Biochemist: The target is a macroglobulin domain-containing protein from a Thorarchaeota archaeon: MYEESYLKSELAPGSNSKKMFVDALDVVTSYKDKQQHLKLAVSVSDLAGYPVFETGVELVIDSPDGTKFSLKGETDPFGIAYFELKNIRRGRWEVVVFNVDHPDYKCATAEGCKSWSIKYV

The starting design is a helical minibinder of 76 residues: MEELIKELKERLKKELSKLSKKNTEENVDYLLRQAFKIVRKSAIEIAFAMSQIKDPKEKEEFAKNKVLEALEEVKQ

Structure prediction before any mutation:
Amino acid sequence: MYEESYLKSELAPGSNSKKMFVDALDVVTSYKDKQQHLKLAVSVSDLAGYPVFETGVELVIDSPDGTKFSLKGETDPFGIAYFELKNIRRGRWEVVVFNVDHPDYKCATAEGCKSWSIKYV
Amino acid sequence: MEELIKELKERLKKELSKLSKKNTEENVDYLLRQAFKIVRKSAIEIAFAMSQIKDPKEKEEFAKNKVLEALEEVKQ
Repeated sequence: MYEESYLKSELAPGSNSKKMFVDALDVVTSYKDKQQHLKLAVSVSDLAGYPVFETGVELVIDSPDGTKFSLKGETDPFGIAYFELKNIRRGRWEVVVFNVDHPDYKCATAEGCKSWSIKYV
Repeated sequence: MEELIKELKERLKKELSKLSKKNTEENVDYLLRQAFKIVRKSAIEIAFAMSQIKDPKEKEEFAKNKVLEALEEVKQ
């Protein structure tokens, strides 16, 4: 019994899935209570320009002292995942969007969900 | 979020049909996309404000009001 061709099209998750991409990575410093903070926003859109809600976003942060760590969040109804680092040290901060994941969307291209920024604090 | 977009499209459709019948669906989509683009220009500010709201109903109302404000800006 041969059913491979028809069932593959129906059983292939993502064959008809929507496409998304990271359309912005915003990194802003703020000064409050004698401390520096780093505020980050990752914006995720579909190809039509609408926000993609409930998208998992993982950042990898490279701190001035050479340590790396990750932050995980989800996009809000505007397709924006917000992150904040409080009381940061001065120096060179590198922010990389490491992973973007949604059950109903796939990245339009591998590069379309990649973004990075360097901020000197 | 699909329900919010649907509600906003229906509202715009009613307003635009009073002015012109041609390309109403395309014009609704264009205006709504531009409104989201305007809101997202202030990504840090908007996302921070959204993160401070705990009540899901208030989050939805905040999102709707921000898009409506942006729509008024786009119409100008």

Where do they meet?

Structural biologist: On a set of target strands bearing Asp23, Ala41, Asp76, Ile80 and Tyr82, and on loops presenting Tyr50, Pro51, Pro77 and Phe78. The binder's second and third helices supply much of the contact. All structures and binding effects here are predictions, and experiments might show otherwise.

Biochemist: What does A47K do, in the binder's third helix?

Structural biologist: It makes a far poorer predicted binder. Ala47 rests against the target's Ile80 and Tyr82, and with lysine there the model finds no reliable arrangement of the complex. A long, charged side chain probably cannot fit where the methyl group sits. The starting design remains the parent sequence.

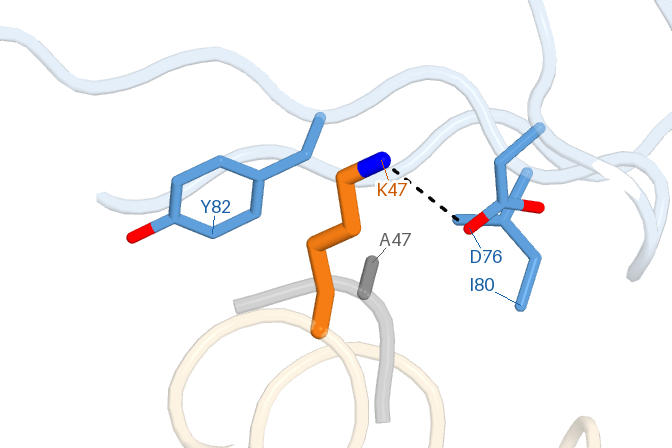
A47K beside target Asp76, Ile80 and Tyr82, with the old side chain gray, the new one orange and target residues blue. Dashes in these pictures mark polar contacts in a single prediction; the discussion ignores those that don't recur across predictions.

Biochemist: And R40Q, in the second helix?

Structural biologist: That mutant scores below the parent sequence, so arginine stays. Arg40 forms a salt bridge with target Asp23, hydrogen bonds to Ser45 and the backbones of Val44 and Phe78, and touches Pro51. Glutamine keeps only the bond to the Phe78 backbone, presumably lacking the charge and reach for the rest.

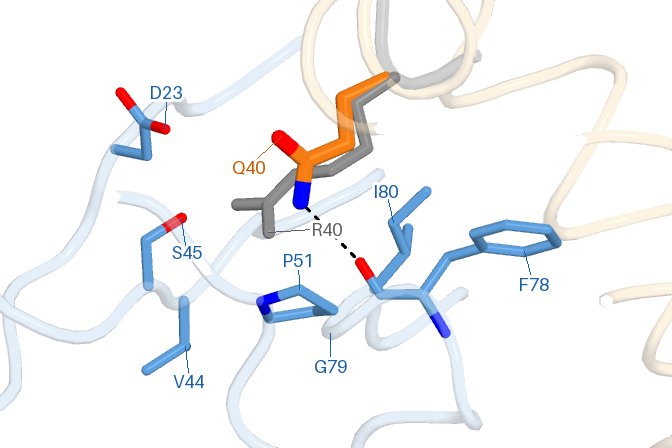
R40Q among target residues including Asp23, Val44, Ser45, Pro51 and Phe78.

Biochemist: How about V67W, in the fourth helix?

Structural biologist: It is predicted to destabilize the complex greatly and is dropped. Val67 touches target Phe78, and tryptophan reaches Pro51 as well. Elsewhere, binder Phe36 loses target Tyr50, binder Arg40 trades hydrogen bonds to Ser45 and the Phe78 backbone for one to Ser43, and binder Arg33 gains one to the Ala48 backbone. The bulky ring seems to disturb the surrounding fit.

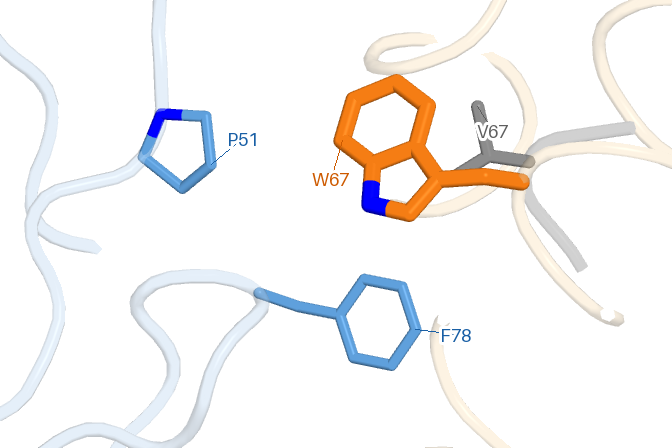
V67W with target Pro51 and Phe78.

Biochemist: What happens with I5F, in the first helix, together with A47L?

Structural biologist: By the model, this mutant is far less likely to bind, and neither substitution is kept. In the parent sequence, Ile5 lies against target Tyr50 and Ala47 against Ile80 and Tyr82, whereas the mutant cannot be placed with confidence. Crowding at position 47 would agree with the lysine result, but Phe5 may contribute.

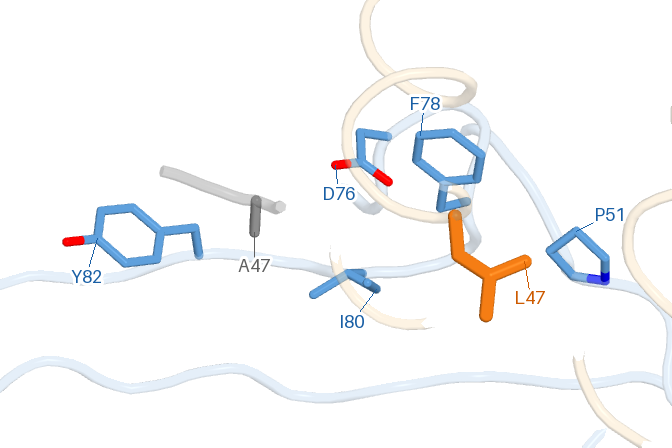
A47L laid onto the earlier design's pose, near target Asp76, Phe78, Ile80 and Tyr82.

Biochemist: And A47G with A63V, in the fourth helix?

Structural biologist: The pair gives a better predicted binder and becomes the parent sequence. Gly47 only grazes target Asp76, Ile80 and Tyr82, while Val63 adds Pro77 to alanine's contact with Phe78. Binder Arg33, Arg40 and Ile44 newly reach target Ala48, Ile80 and Val28, respectively, although Ile44 leaves Tyr82 and binder Glu2 loses its salt bridge to Lys18. Removing the methyl may let the third helix settle differently, but this mutant alone cannot apportion the credit.

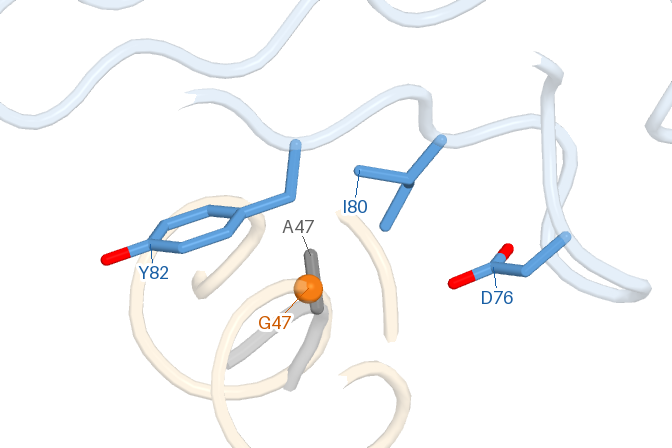
A47G facing target Asp76, Ile80 and Tyr82.

Biochemist: What does the reversal V63A show?

Structural biologist: It scores about level with the parent sequence. Alanine keeps target Phe78 and gives up Pro77. Binder Val67 replaces Phe62 against Phe78, and binder Arg33 loses its contact with Ala48. Since this mutant differs from the start only by A47G, glycine appears to account for the earlier gain. The parent sequence retains Gly47 and Val63.

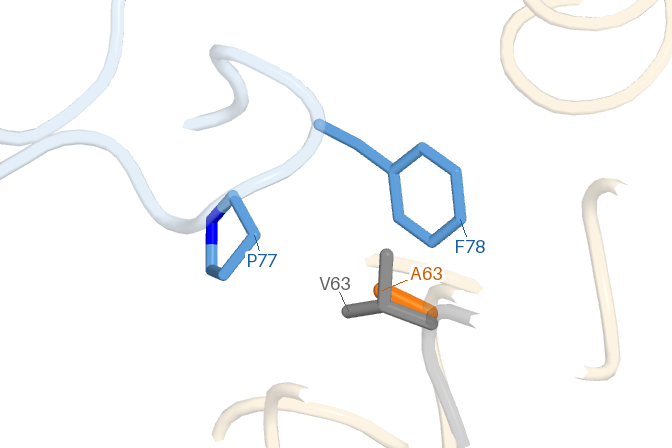
V63A next to target Pro77 and Phe78.

Biochemist: How do D29M and F36K fare together, in the second helix?

Structural biologist: They score far below the parent sequence and are discarded. Asp29 hydrogen bonds to target Tyr50, and Phe36 nestles among Tyr50, Pro51 and Phe78. No dependable complex emerges for the mutant. Burying a lysine among those rings is probably costly, though methionine also cannot replace aspartate's hydrogen bond.

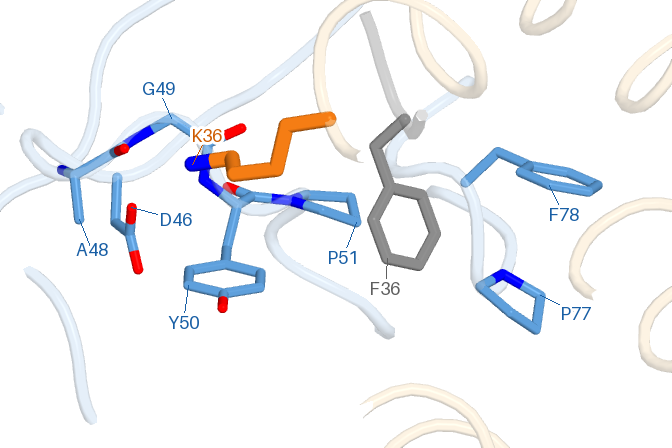
F36K laid onto the earlier design's pose, with target residues including Tyr50, Pro51 and Phe78.

Biochemist: What about L32E, also in the second helix, with G47R?

Structural biologist: That is a much poorer predicted binder, so the parent sequence stands. Leu32 leans on target Tyr50 and Gly47 lies just at the target surface, but the mutant's placement is uncertain. Either a charge against the tyrosine ring or arginine's bulk in a tight space could be responsible.

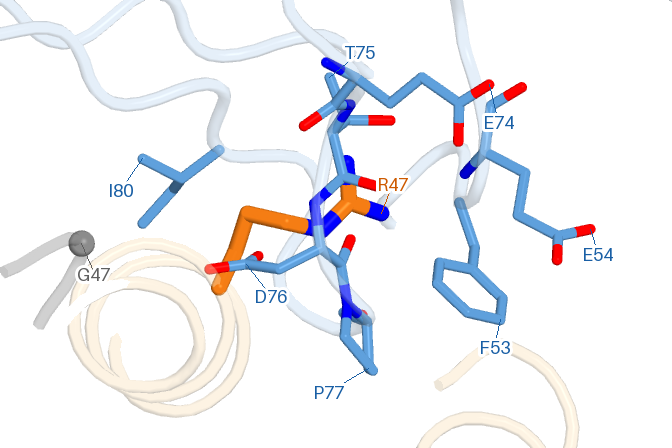
G47R laid onto the earlier design's pose, near target Glu74, Asp76, Pro77 and Ile80.

Biochemist: And M1L at the amino terminus, with M50A in the third helix?

Structural biologist: Together they are predicted to destabilize the complex severely, and both methionines stay. Leu1 keeps target Pro77 but loses Phe53. Met50 spans target Asp76, Pro77 and Phe78, whereas alanine makes no lasting contact. Binder Arg40 also lets go of Ser45 and Ile80. Uncovering the Pro77 and Phe78 loop is a plausible cause, although the substitutions are not separated here.

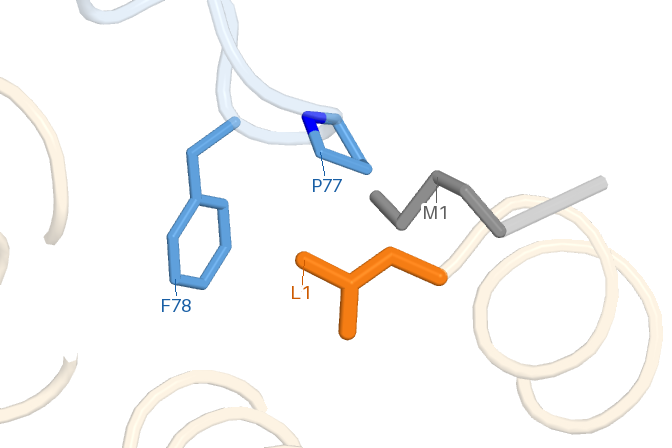
M1L near target Pro77 and Phe78, with the old binder laid onto the new pose.

Biochemist: What does M50D do by itself?

Structural biologist: The model makes it far less likely to bind, and it is set aside. Aspartate loses methionine's contacts with target Pro77 and Phe78 and puts a negative charge beside Asp76. Binder Phe36 loses Phe78, and Arg40 loses Ser45 and Ile80. Regained contacts from binder Glu2 to Lys18 and Ile5 to Tyr50 do not compensate. Both mutants at position 50 suggest a need for nonpolar reach, with repulsion probably an added cost here.

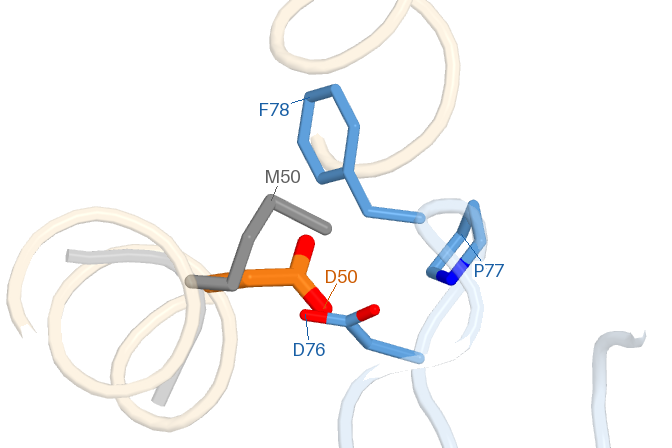
M50D alongside target Asp76, Pro77 and Phe78.

Biochemist: How does G47W compare?

Structural biologist: It scores far below the parent sequence, which keeps glycine. Where Gly47 skims target Asp76, Ile80 and Tyr82, tryptophan leaves no convincing bound arrangement. An aromatic ring might seem suited to isoleucine and tyrosine neighbours, but there is apparently no room for it.

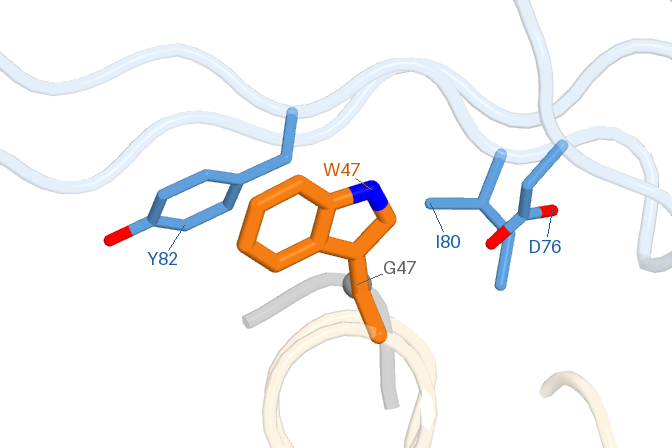
G47W with target Asp76, Ile80 and Tyr82.

Biochemist: And I44Y, in the third helix?

Structural biologist: A far poorer predicted binder, so isoleucine remains. Ile44 fits against target Asp26, Val28, Lys39, Leu40 and Ala41, and tyrosine holds only Val28. Binder Ile5 gains Tyr50, while Arg40 loses its bond to Ser45. This patch of strands seems to suit a compact, branched side chain better than a long, flat one.

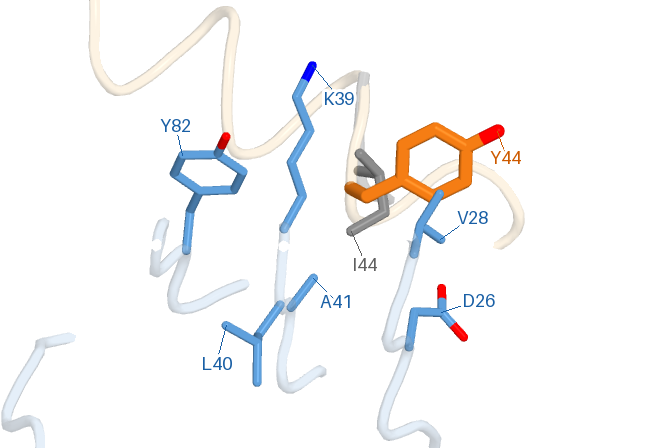
I44Y amid target Asp26, Val28, Lys39, Leu40, Ala41 and Tyr82.

Biochemist: What about S20G, in the loop after the first helix?

Structural biologist: It is predicted to stabilize the complex and joins the parent sequence. Neither serine nor glycine has a persistent contact with the target. Binder Ile5 gains target Tyr50 and Arg40 loses its bond to Ser45, but the same shifts accompany I44Y, so the contacts do not explain the gain. Glycine may simply ease the turn between helices.

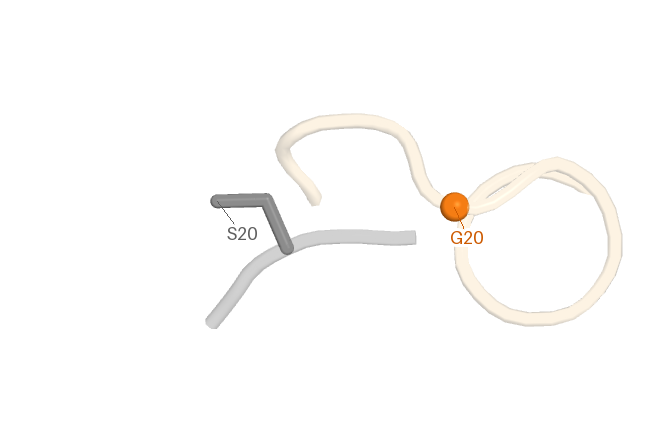
S20G with the old binder laid onto the new pose and no target residue near enough to draw.

Biochemist: What comes of I38L and E60Q, in the second and fourth helices?

Structural biologist: By the model, the mutant is about as likely to bind as the parent sequence, which stays unchanged. Neither position engages the target steadily, before or after, and both substitutions are chemically mild.

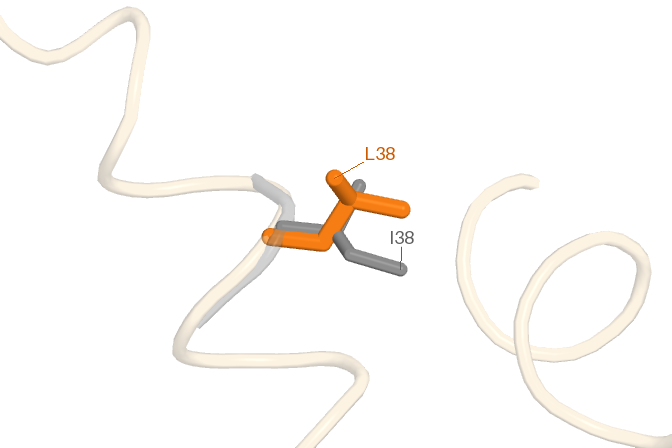
I38L, with no target residue within drawing distance.

Biochemist: And R40L combined with G47P?

Structural biologist: This mutant scores far lower and is not carried forward. The parent sequence has Arg40 paired with target Asp23 and Gly47 brushing the strands, while the mutant has no trustworthy docking. Leucine cannot form the salt bridge, and proline adds bulk and may distort the third helix. Either could be enough.

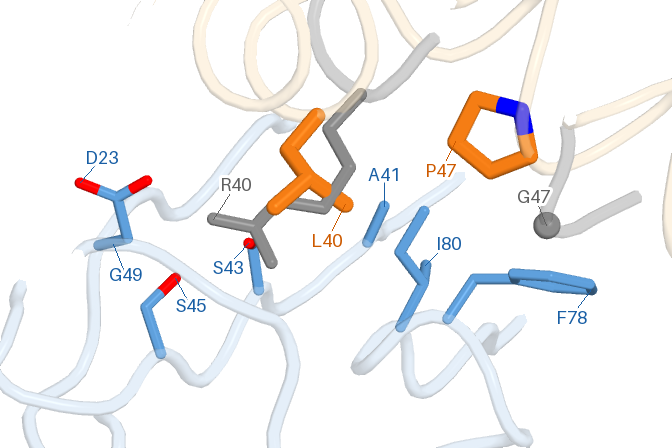
R40L and G47P with target residues including Asp23, Ser45, Phe78 and Ile80.

Biochemist: What does L19E do, in the first helix?

Structural biologist: It is an about equally good predicted binder, and the parent sequence keeps leucine. Neither side chain makes sustained contact with the target, which may be why the charge is tolerated.

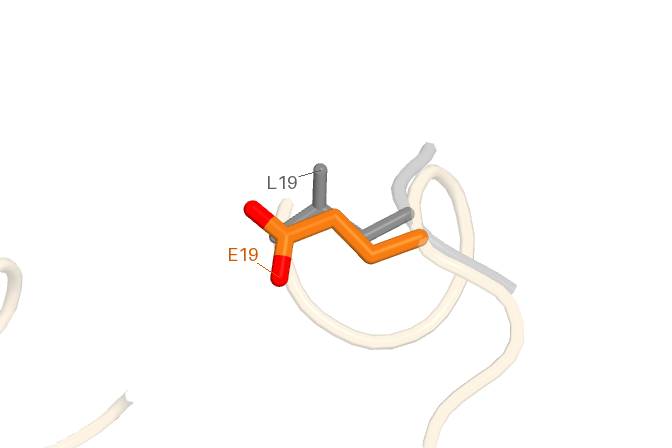
L19E, with no target residue close enough to show.

Biochemist: How about F36A, in the second helix?

Structural biologist: Binding becomes far less likely, by the model, so phenylalanine stays. Phe36 bridges target Tyr50, Pro51 and Phe78, and without its ring the binder finds no well-defined position. No charge is introduced and nothing else is substituted, so the ring's packing itself appears to matter.

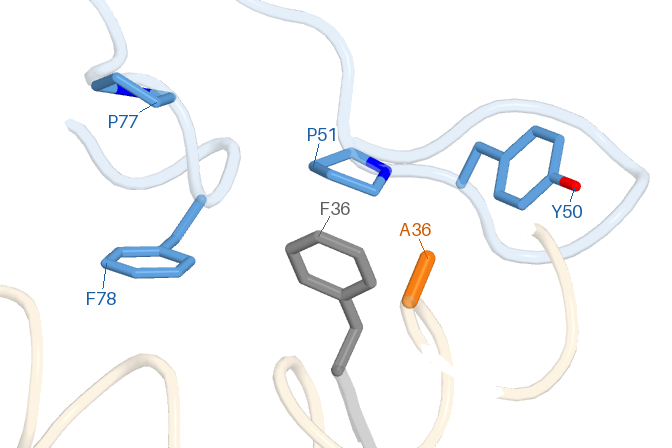
F36A opposite target Tyr50, Pro51, Pro77 and Phe78.

Biochemist: Which design comes out best overall?

Structural biologist: The one carrying S20G, A47G and A63V, a far better predicted binder than the start, with a confidently modelled interface: MEELIKELKERLKKELSKLGKKNTEENVDYLLRQAFKIVRKSAIEIGFAMSQIKDPKEKEEFVKNKVLEALEEVKQ

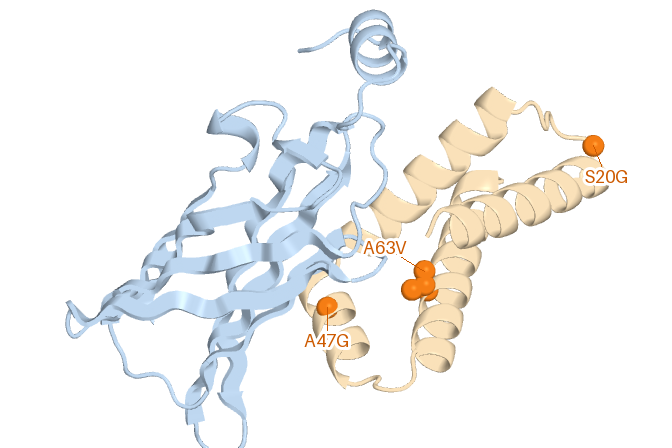
The whole final complex, with the target pale blue, the binder pale orange and the substitutions S20G, A47G and A63V as orange spheres.

Biochemist: So what does this target want from a binder?

Structural biologist: The predictions favor nonpolar cover for its loops: an aromatic ring at binder position 36 among target Tyr50, Pro51 and Phe78, and a long nonpolar side chain like Met50 across Pro77 and Phe78. Binder Asp29 and Leu32 also meet Tyr50, though their separate contributions are unresolved. On the strands, the model prefers a branched Ile44 and an Arg40 that pairs with target Asp23. Glycine does best at binder position 47, where space seems scarce, and also helps at loop position 20, away from the interface.

The predictions argue against bulk at binder position 47, tyrosine at 44, tryptophan at 67, a negative charge beside target Asp76, and removal of the Phe36 ring or the Arg40 charge. Binder position 63 accepts alanine or valine, and the substitutions at 19, 38 and 60 make little predicted difference.